User: The target is the flagellar secretion chaperone FliS from Entomospira: MIQNGGYSAYKNTKVMTASQAKLIVMLYAEVIRQINIALELMKKEDIVTQYAAINNALNKALDIVGELTASLDFEKGGDIARNLFSVYSYFTREINEANLTKKPQQLPEVLSLLMSLSEAWKAIDANKPDPSRSLNIAG

The starting design is a 66-residue minibinder: MLSKKEIFRRVLEIGRYIFKNARDSDDSSDSKEAFIENLKTVAEESNDPELLELFYEFLDFVEDDD

In silico complex, binder last:
């Protein structure tokens, strides 16, 4: 089946599929991993020699948050899509701020929120793939 | 630009929506508990009593939905 614009997962009114939740969890895990890499590099005493590596990690995180944001379906998702957009916009802003300053800024809080949201998506993924069932995630 | 309080509220609302639509299972219950524990920690570490208030309001909704 052809997927129109990458938004087909959000066209059902009430349920997202487990395979789509699994993809979101995997994307969250990579954002979390890249932010942790950047935070570890920021702890080094000669941080200036780490600027390129910090930049690379945070730009990868930004790319993924951007993809998550771009995949939101406001027509089908309503309030949940608006909430996700606000939260992802906050993540984007704080990751950019940390990358600009080369300091953690709010990244520990961003990590905590990402980890929490990842657990919410895992609740859907834990139901195991069922092709006859989908979850409409604002988004 | 939304405040940190508003971002926290929206994360709780996202979680509430997701848990209403997830099937019950042992793994689903573990994930729900981890979400709750993680956000409790966020609220406690914020030093903002309004975040704790939002968190406990969320818990009331989650318990009522059971």
């Amino acid at each position: 089946m052809i997927q129109n614009g990458g938004y087909s997962a959000y066209k059902n009114t009430k349920v997202m599929t487990a395979s789509q939740a699994k993809l979101i969890v995997m994307l969250y895990a990579e954002v979390i991993r890249q932010i942790n890499i950047a935070l570890e590099l920021m702890k080094k005493e000669d941080i200036v020699t780490q600027y390129a590596a910090i930049n690379n990690a945070l730009n990868k995180a930004l790319d993924i948050v951007g993809e998550l944001t771009a995949s939101l379906d406001f027509e089908k998702g309503g309030d949940i899509a608006r909430n996700l957009f606000s939260v992802y916009s906050y993540f984007t802003r704080e990751i950019n701020e940390a990358n600009l300053t080369k300091k953690p800024q709010q990244l520990p809080e961003v990590l905590s929120l990402l980890m929490s949201l990842s657990e919410a998506w895992k609740a859907i993924d834990a139901n195991k793939p069922d092709p006859s069932r989908s979850l409409n995630i604002a988004g | 630009m939304l405040s940190k309080k508003e971002i926290f509220r929206r994360v709780l609302e996202i979680g509430r929506y997701i848990f209403k639509n997830a099937r019950d299972s042992d793994d689903s219950s573990d994930s729900k508990e981890a979400f709750i524990e993680n956000l409790k920690t966020v609220a406690e570490e914020s030093n903002d009593p309004e975040l704790l208030e939002l968190f406990y309001e969320f818990l009331d909704f989650v318990e009522d939905d059971d």

How does it sit?

Expert: The binder's first helix lays I7, V11, I14 and I18 along a largely nonpolar helical surface that includes target V87, L113, L117 and W121. Binder K4, R10 and E13 hydrogen-bond to target Q106, S86 and N83, respectively. The second helix covers target S116 through A126, and the loop between them reaches target N127 and D130. All structures here are computed, and every change in binding is a prediction from a model's assessment of the interface, not a measurement. The starting design is the first reference.

User: What happens with M to K at position 1, V to T at 11 and F to Y at 35?

Expert: Predicted binding is weaker, so the reference stands. Binder position 1 loosens against target R93, and T11 keeps target L113 and L117 but loses V87. Binder Y35 retains target S116 and A120. A hydroxyl in the greasy patch, or lysine beside arginine, could be costly, but neither is tested alone.

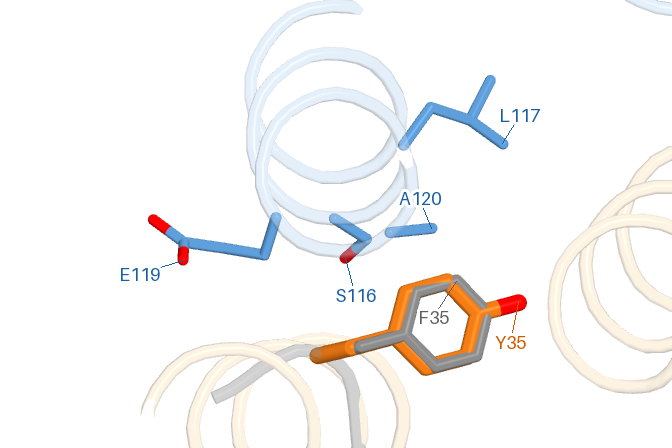
F to Y at position 35 near target S116 and A120, with the old side chain gray, the new one orange and target residues blue. Dashes in these pictures mark polar contacts in a single prediction; a bond that most other predictions lack is treated as absent in the text.

User: How about Y to Q at position 17, A to L at 22 and D to F at 27?

Expert: The score is essentially unchanged, and the reference stays. Binder Q17 still meets target I80, while L22 fits more closely against target A123, I124 and N127. Binder F27 only grazes target A126, and E13 loses its hydrogen bond to target N83. Gains and losses may cancel.

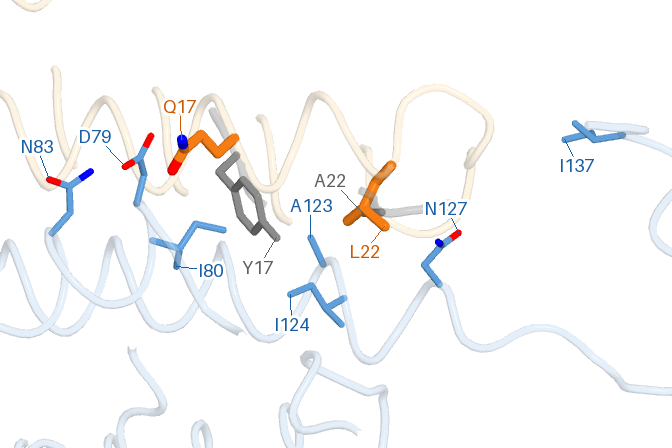
Y to Q at position 17 and A to L at 22, with target I80, A123, I124 and N127.

User: And V to F at position 11 alone?

Expert: The calculation strongly disfavors it. The ring keeps valine's partners, target V87, L113 and L117, and adds S116. However, binder K4 loses its hydrogen bond to target Q106, and binder I7 and R10 lose packing against target V87 and S86. Phenylalanine probably wedges this end of the helix out of place.

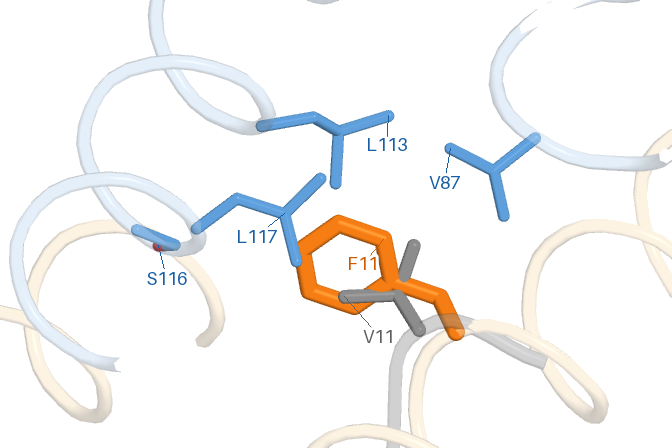
V to F at position 11 among target V87, L113, S116 and L117.

User: What about K to Q at position 4, E to Y at 13 and N to T at 21?

Expert: Predicted binding is far weaker, and the model cannot place this mutant reliably. In the reference, binder K4 bonds to target Q106 and pairs with E109, binder E13 bonds to target N83, and binder N21 brushes target K14 and R133. Disrupting those polar links may matter, but the individual effects are unknown.

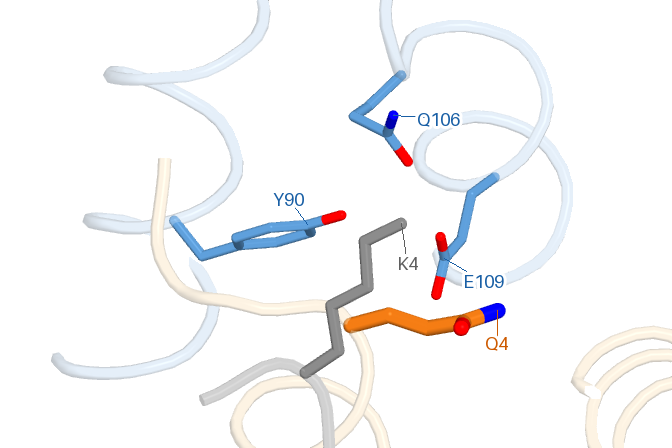
K to Q at position 4, overlaid on the reference pose near target Y90, Q106 and E109.

User: What does N to V at position 21 do?

Expert: It is favored by the calculation and becomes the reference. At the end of the binder's first helix, asparagine only skims target K14 and R133, whereas valine rests against target L135. The backbone of binder R23 also gains a hydrogen bond to target N127. A compact nonpolar side chain may settle this corner.

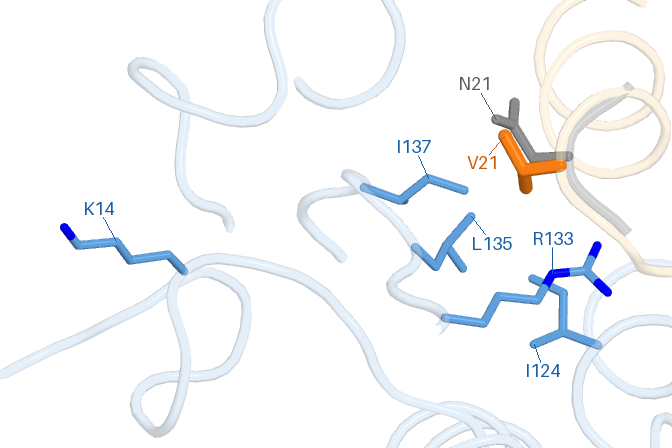
N to V at position 21 near target K14, R133 and L135.

User: From there, what of K to G at position 20, T to E at 41 and E to D at 57?

Expert: This mutant is greatly inferior by the score. None of these binder positions holds a steady target contact before or after, so contacts do not explain it. Glycine might destabilize the first helix.

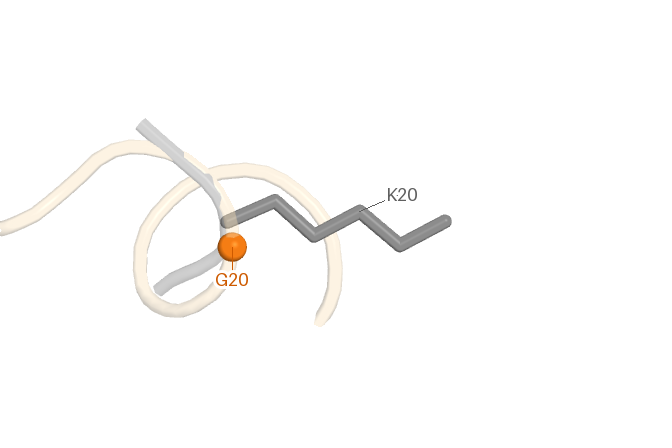
K to G at position 20, with no target residue close enough to show.

User: What about A to L at position 22 by itself?

Expert: It is expected to hurt badly. Leucine keeps alanine's contacts with target A123 and I124 and reaches N127, but binder R23 loses both its packing and its backbone hydrogen bond there. The larger side chain may displace the loop. The earlier mutant with L22 held level, so the cost seems to depend on its surroundings.

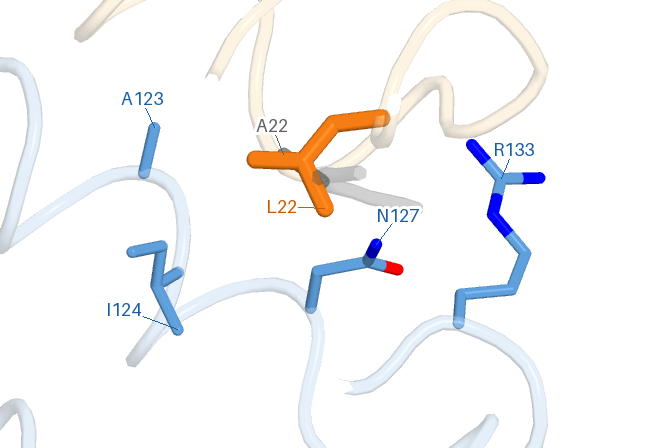
A to L at position 22 beside target A123, I124 and N127.

User: And I to S at position 14, Y to S at 17 and V to N at 21?

Expert: Predicted binding is much weaker. Binder I14 spans target I80, N83, L84 and L117, while serine keeps only L84. Binder position 17 loses target I137 and a hydrogen bond to the target N136 backbone, and position 21 loses target L135. Small polar replacements probably leave this nonpolar surface poorly covered.

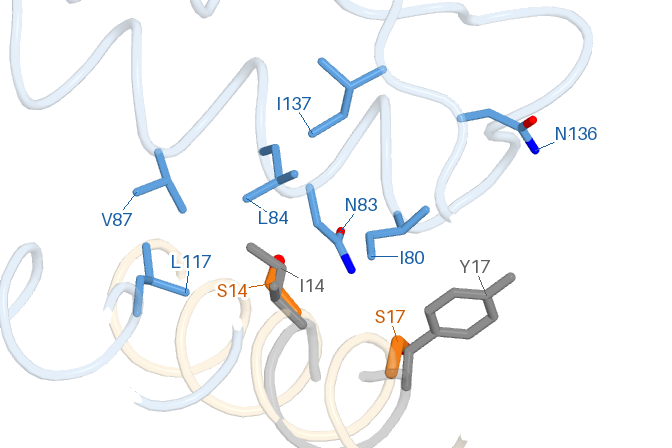
I to S at position 14 and Y to S at 17, near target I80, L84, L117 and I137.

User: How do Y to I at position 17, D to E at 27 and S to V at 28 fare?

Expert: The calculation disfavors them. Binder I17 holds target I80 but, lacking tyrosine's reach and hydroxyl, gives up target I137 and N136. Binder E27 slips away from target A126, while V28 stays against target A123. Binder S31 gains a hydrogen bond to target E119 as E13 loses its own to target N83, so no single cause stands out.

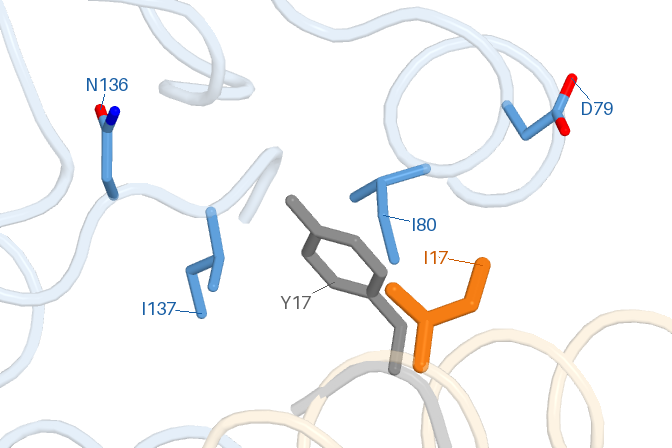
Y to I at position 17 near target I80, N136 and I137.

User: What about F to V at position 19, S to Y at 25 and S to V at 28?

Expert: The mutant is far inferior by the score, with no dependable placement on the target. In the reference, binder F19 covers target A120, binder S28 meets target A123, and binder S25 lies lightly by target A126 and N127. Losing the ring or crowding the loop could be responsible.

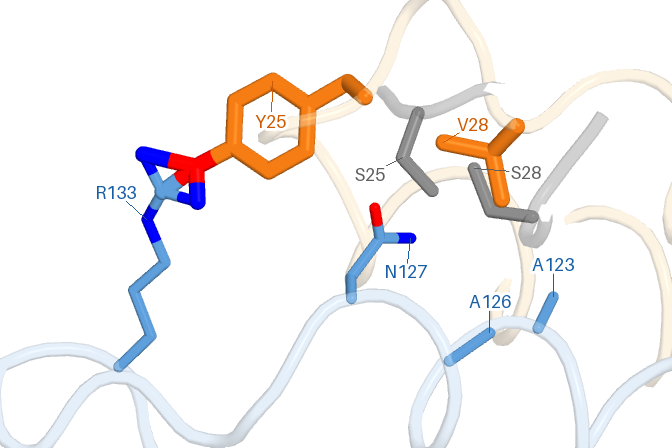
S to V at position 28 and S to Y at 25, near target A123, A126 and N127.

User: And E to L at position 13, V to F at 21 and S to Q at 25?

Expert: These are expected to hurt. Leucine cannot make binder E13's hydrogen bond to target N83. Binder F21 meets target I124 instead of L135, and Q25 only brushes target N127 and K128. Binder R23 again lets go of target N127, suggesting a shifted loop.

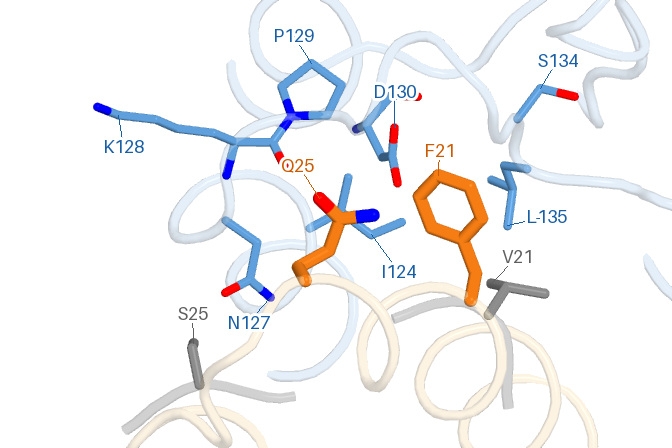
V to F at position 21 and S to Q at 25, with target I124, N127, K128 and L135.

User: What comes of A to N at position 22, R to Y at 23 and A to S at 34?

Expert: Predicted binding is considerably weaker, and the reference remains the V21 mutant. Binder N22 loosens against target A123 and I124. Binder Y23 has no lasting contact, forfeiting arginine's salt bridge to target D130 and the backbone bond to N127. Binder S34 still meets target E119, so the loop is the likelier source of the loss.

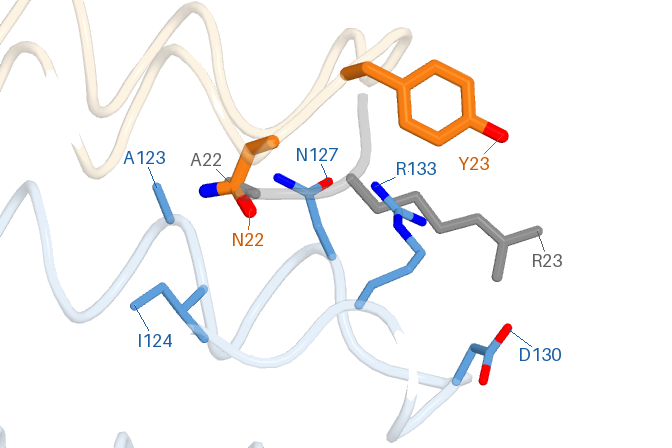
A to N at position 22 and R to Y at 23, near target A123, I124, N127 and D130.

User: How about D to P at position 24, S to H at 31 and T to E at 41?

Expert: This mutant is superior by the score, and all three mutations pass into the new reference. Binder H31 keeps serine's contacts with target K122 and A123 and adds a hydrogen bond to E119. Neither binder position 24 nor 41 steadily contacts the target before or after, though proline may stiffen the loop. The credit cannot be divided.

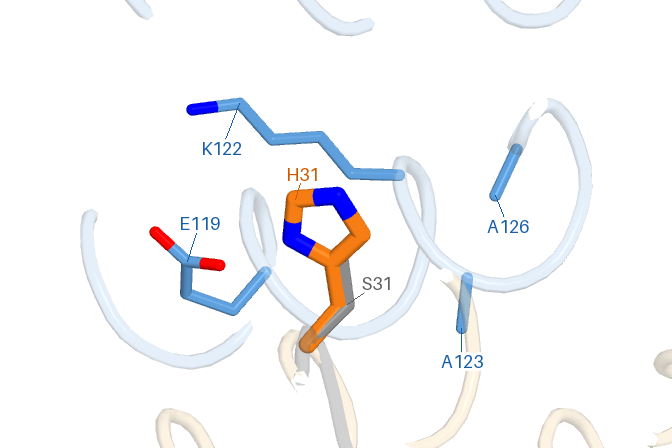
S to H at position 31 beside target E119, K122 and A123.

User: On that reference, what about Y to E at position 17, V to A at 21 and A to L at 22?

Expert: Predicted binding holds about level, so nothing is carried forward. Binder Y17 now contacts only target I80, which glutamate also manages. Binder V21 has no steady partner in this reference, while alanine meets target Y7. Binder L22 adds target N127, and I14 loses target I80. Both mutants in which L22 is tolerated also change position 17 and lack V21.

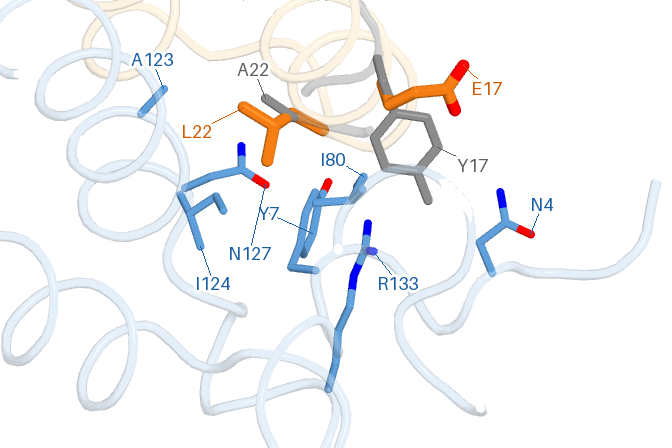
A to L at position 22 and Y to E at 17, with target I80, A123, I124 and N127.

User: And L to A at position 39?

Expert: That is disfavored by the calculation. Leucine in the binder's second helix presses against target S116, which alanine scarcely reaches. Binder V42 picks up target S112 and L113, apparently too little to replace the lost bulk.

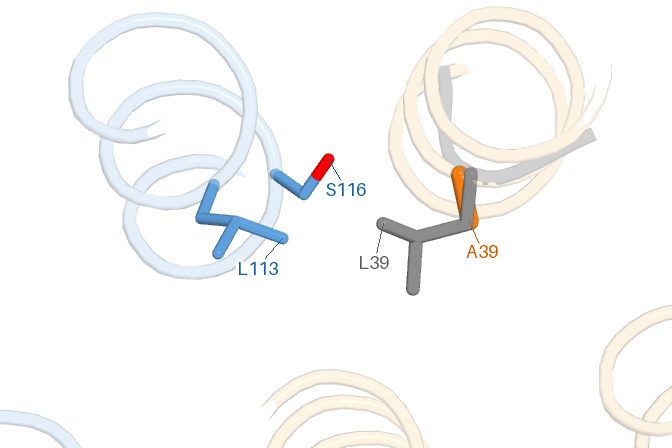
L to A at position 39 near target L113 and S116.

User: What about K to G at position 20, V to A at 21 and A to L at 22?

Expert: Predicted binding is weaker. Binder positions 20 and 21 have no steady target contact either way, and L22 again adds target N127, so contacts offer little explanation. Both mutants with G20 fare worse, consistent with a less stable helix, though that mutation is never isolated.

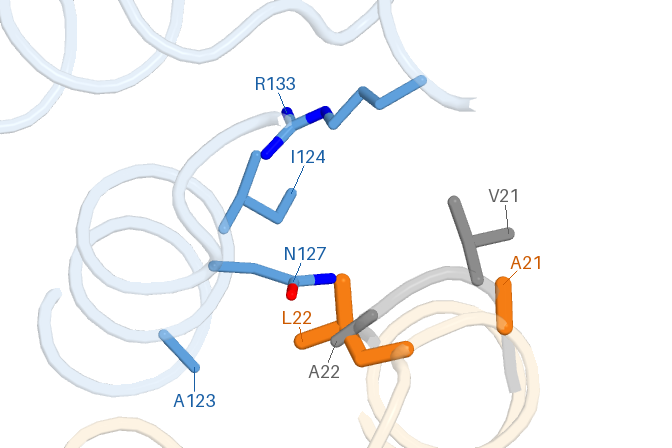
A to L at position 22 and V to A at 21, near target A123, I124 and N127.

User: Which design is best overall?

Expert: The one combining N to V at position 21, D to P at 24, S to H at 31 and T to E at 41. It is superior to the start by the score, with a confidently predicted interface.

Its sequence is: MLSKKEIFRRVLEIGRYIFKVARPSDDSSDHKEAFIENLKEVAEESNDPELLELFYEFLDFVEDDD

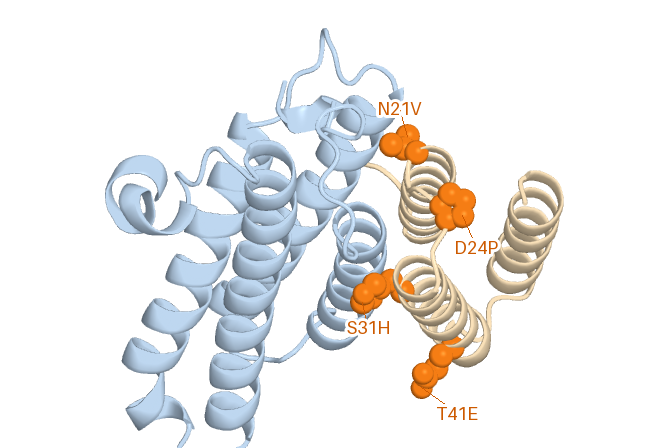
The final complex, with the target pale blue, the binder pale orange and side chains that differ from the start as orange spheres.

User: What does this target want from a binder?

Expert: The predictions favor a nonpolar stripe of binder I7, V11, I14, I18 and F19 across target V87, L113, L117 and A120, with F35 and L39 covering target S116. Fit matters: valine is preferred to phenylalanine at 11, and leucine to alanine at 39. Around this stripe, the best design keeps hydrogen bonds from binder K4, R10, E13 and H31 to target Q106, S86, N83 and E119, though their separate contributions are untested.

Near the binder's loop, the calculation favors valine over asparagine at 21, with alanine beside it at 22, while position 17 can accept polar residues in some combinations. It argues against extra bulk at 11 or beside V21, and less directly against small polar residues at 14, replacing F19 or R23, and glycine at 20.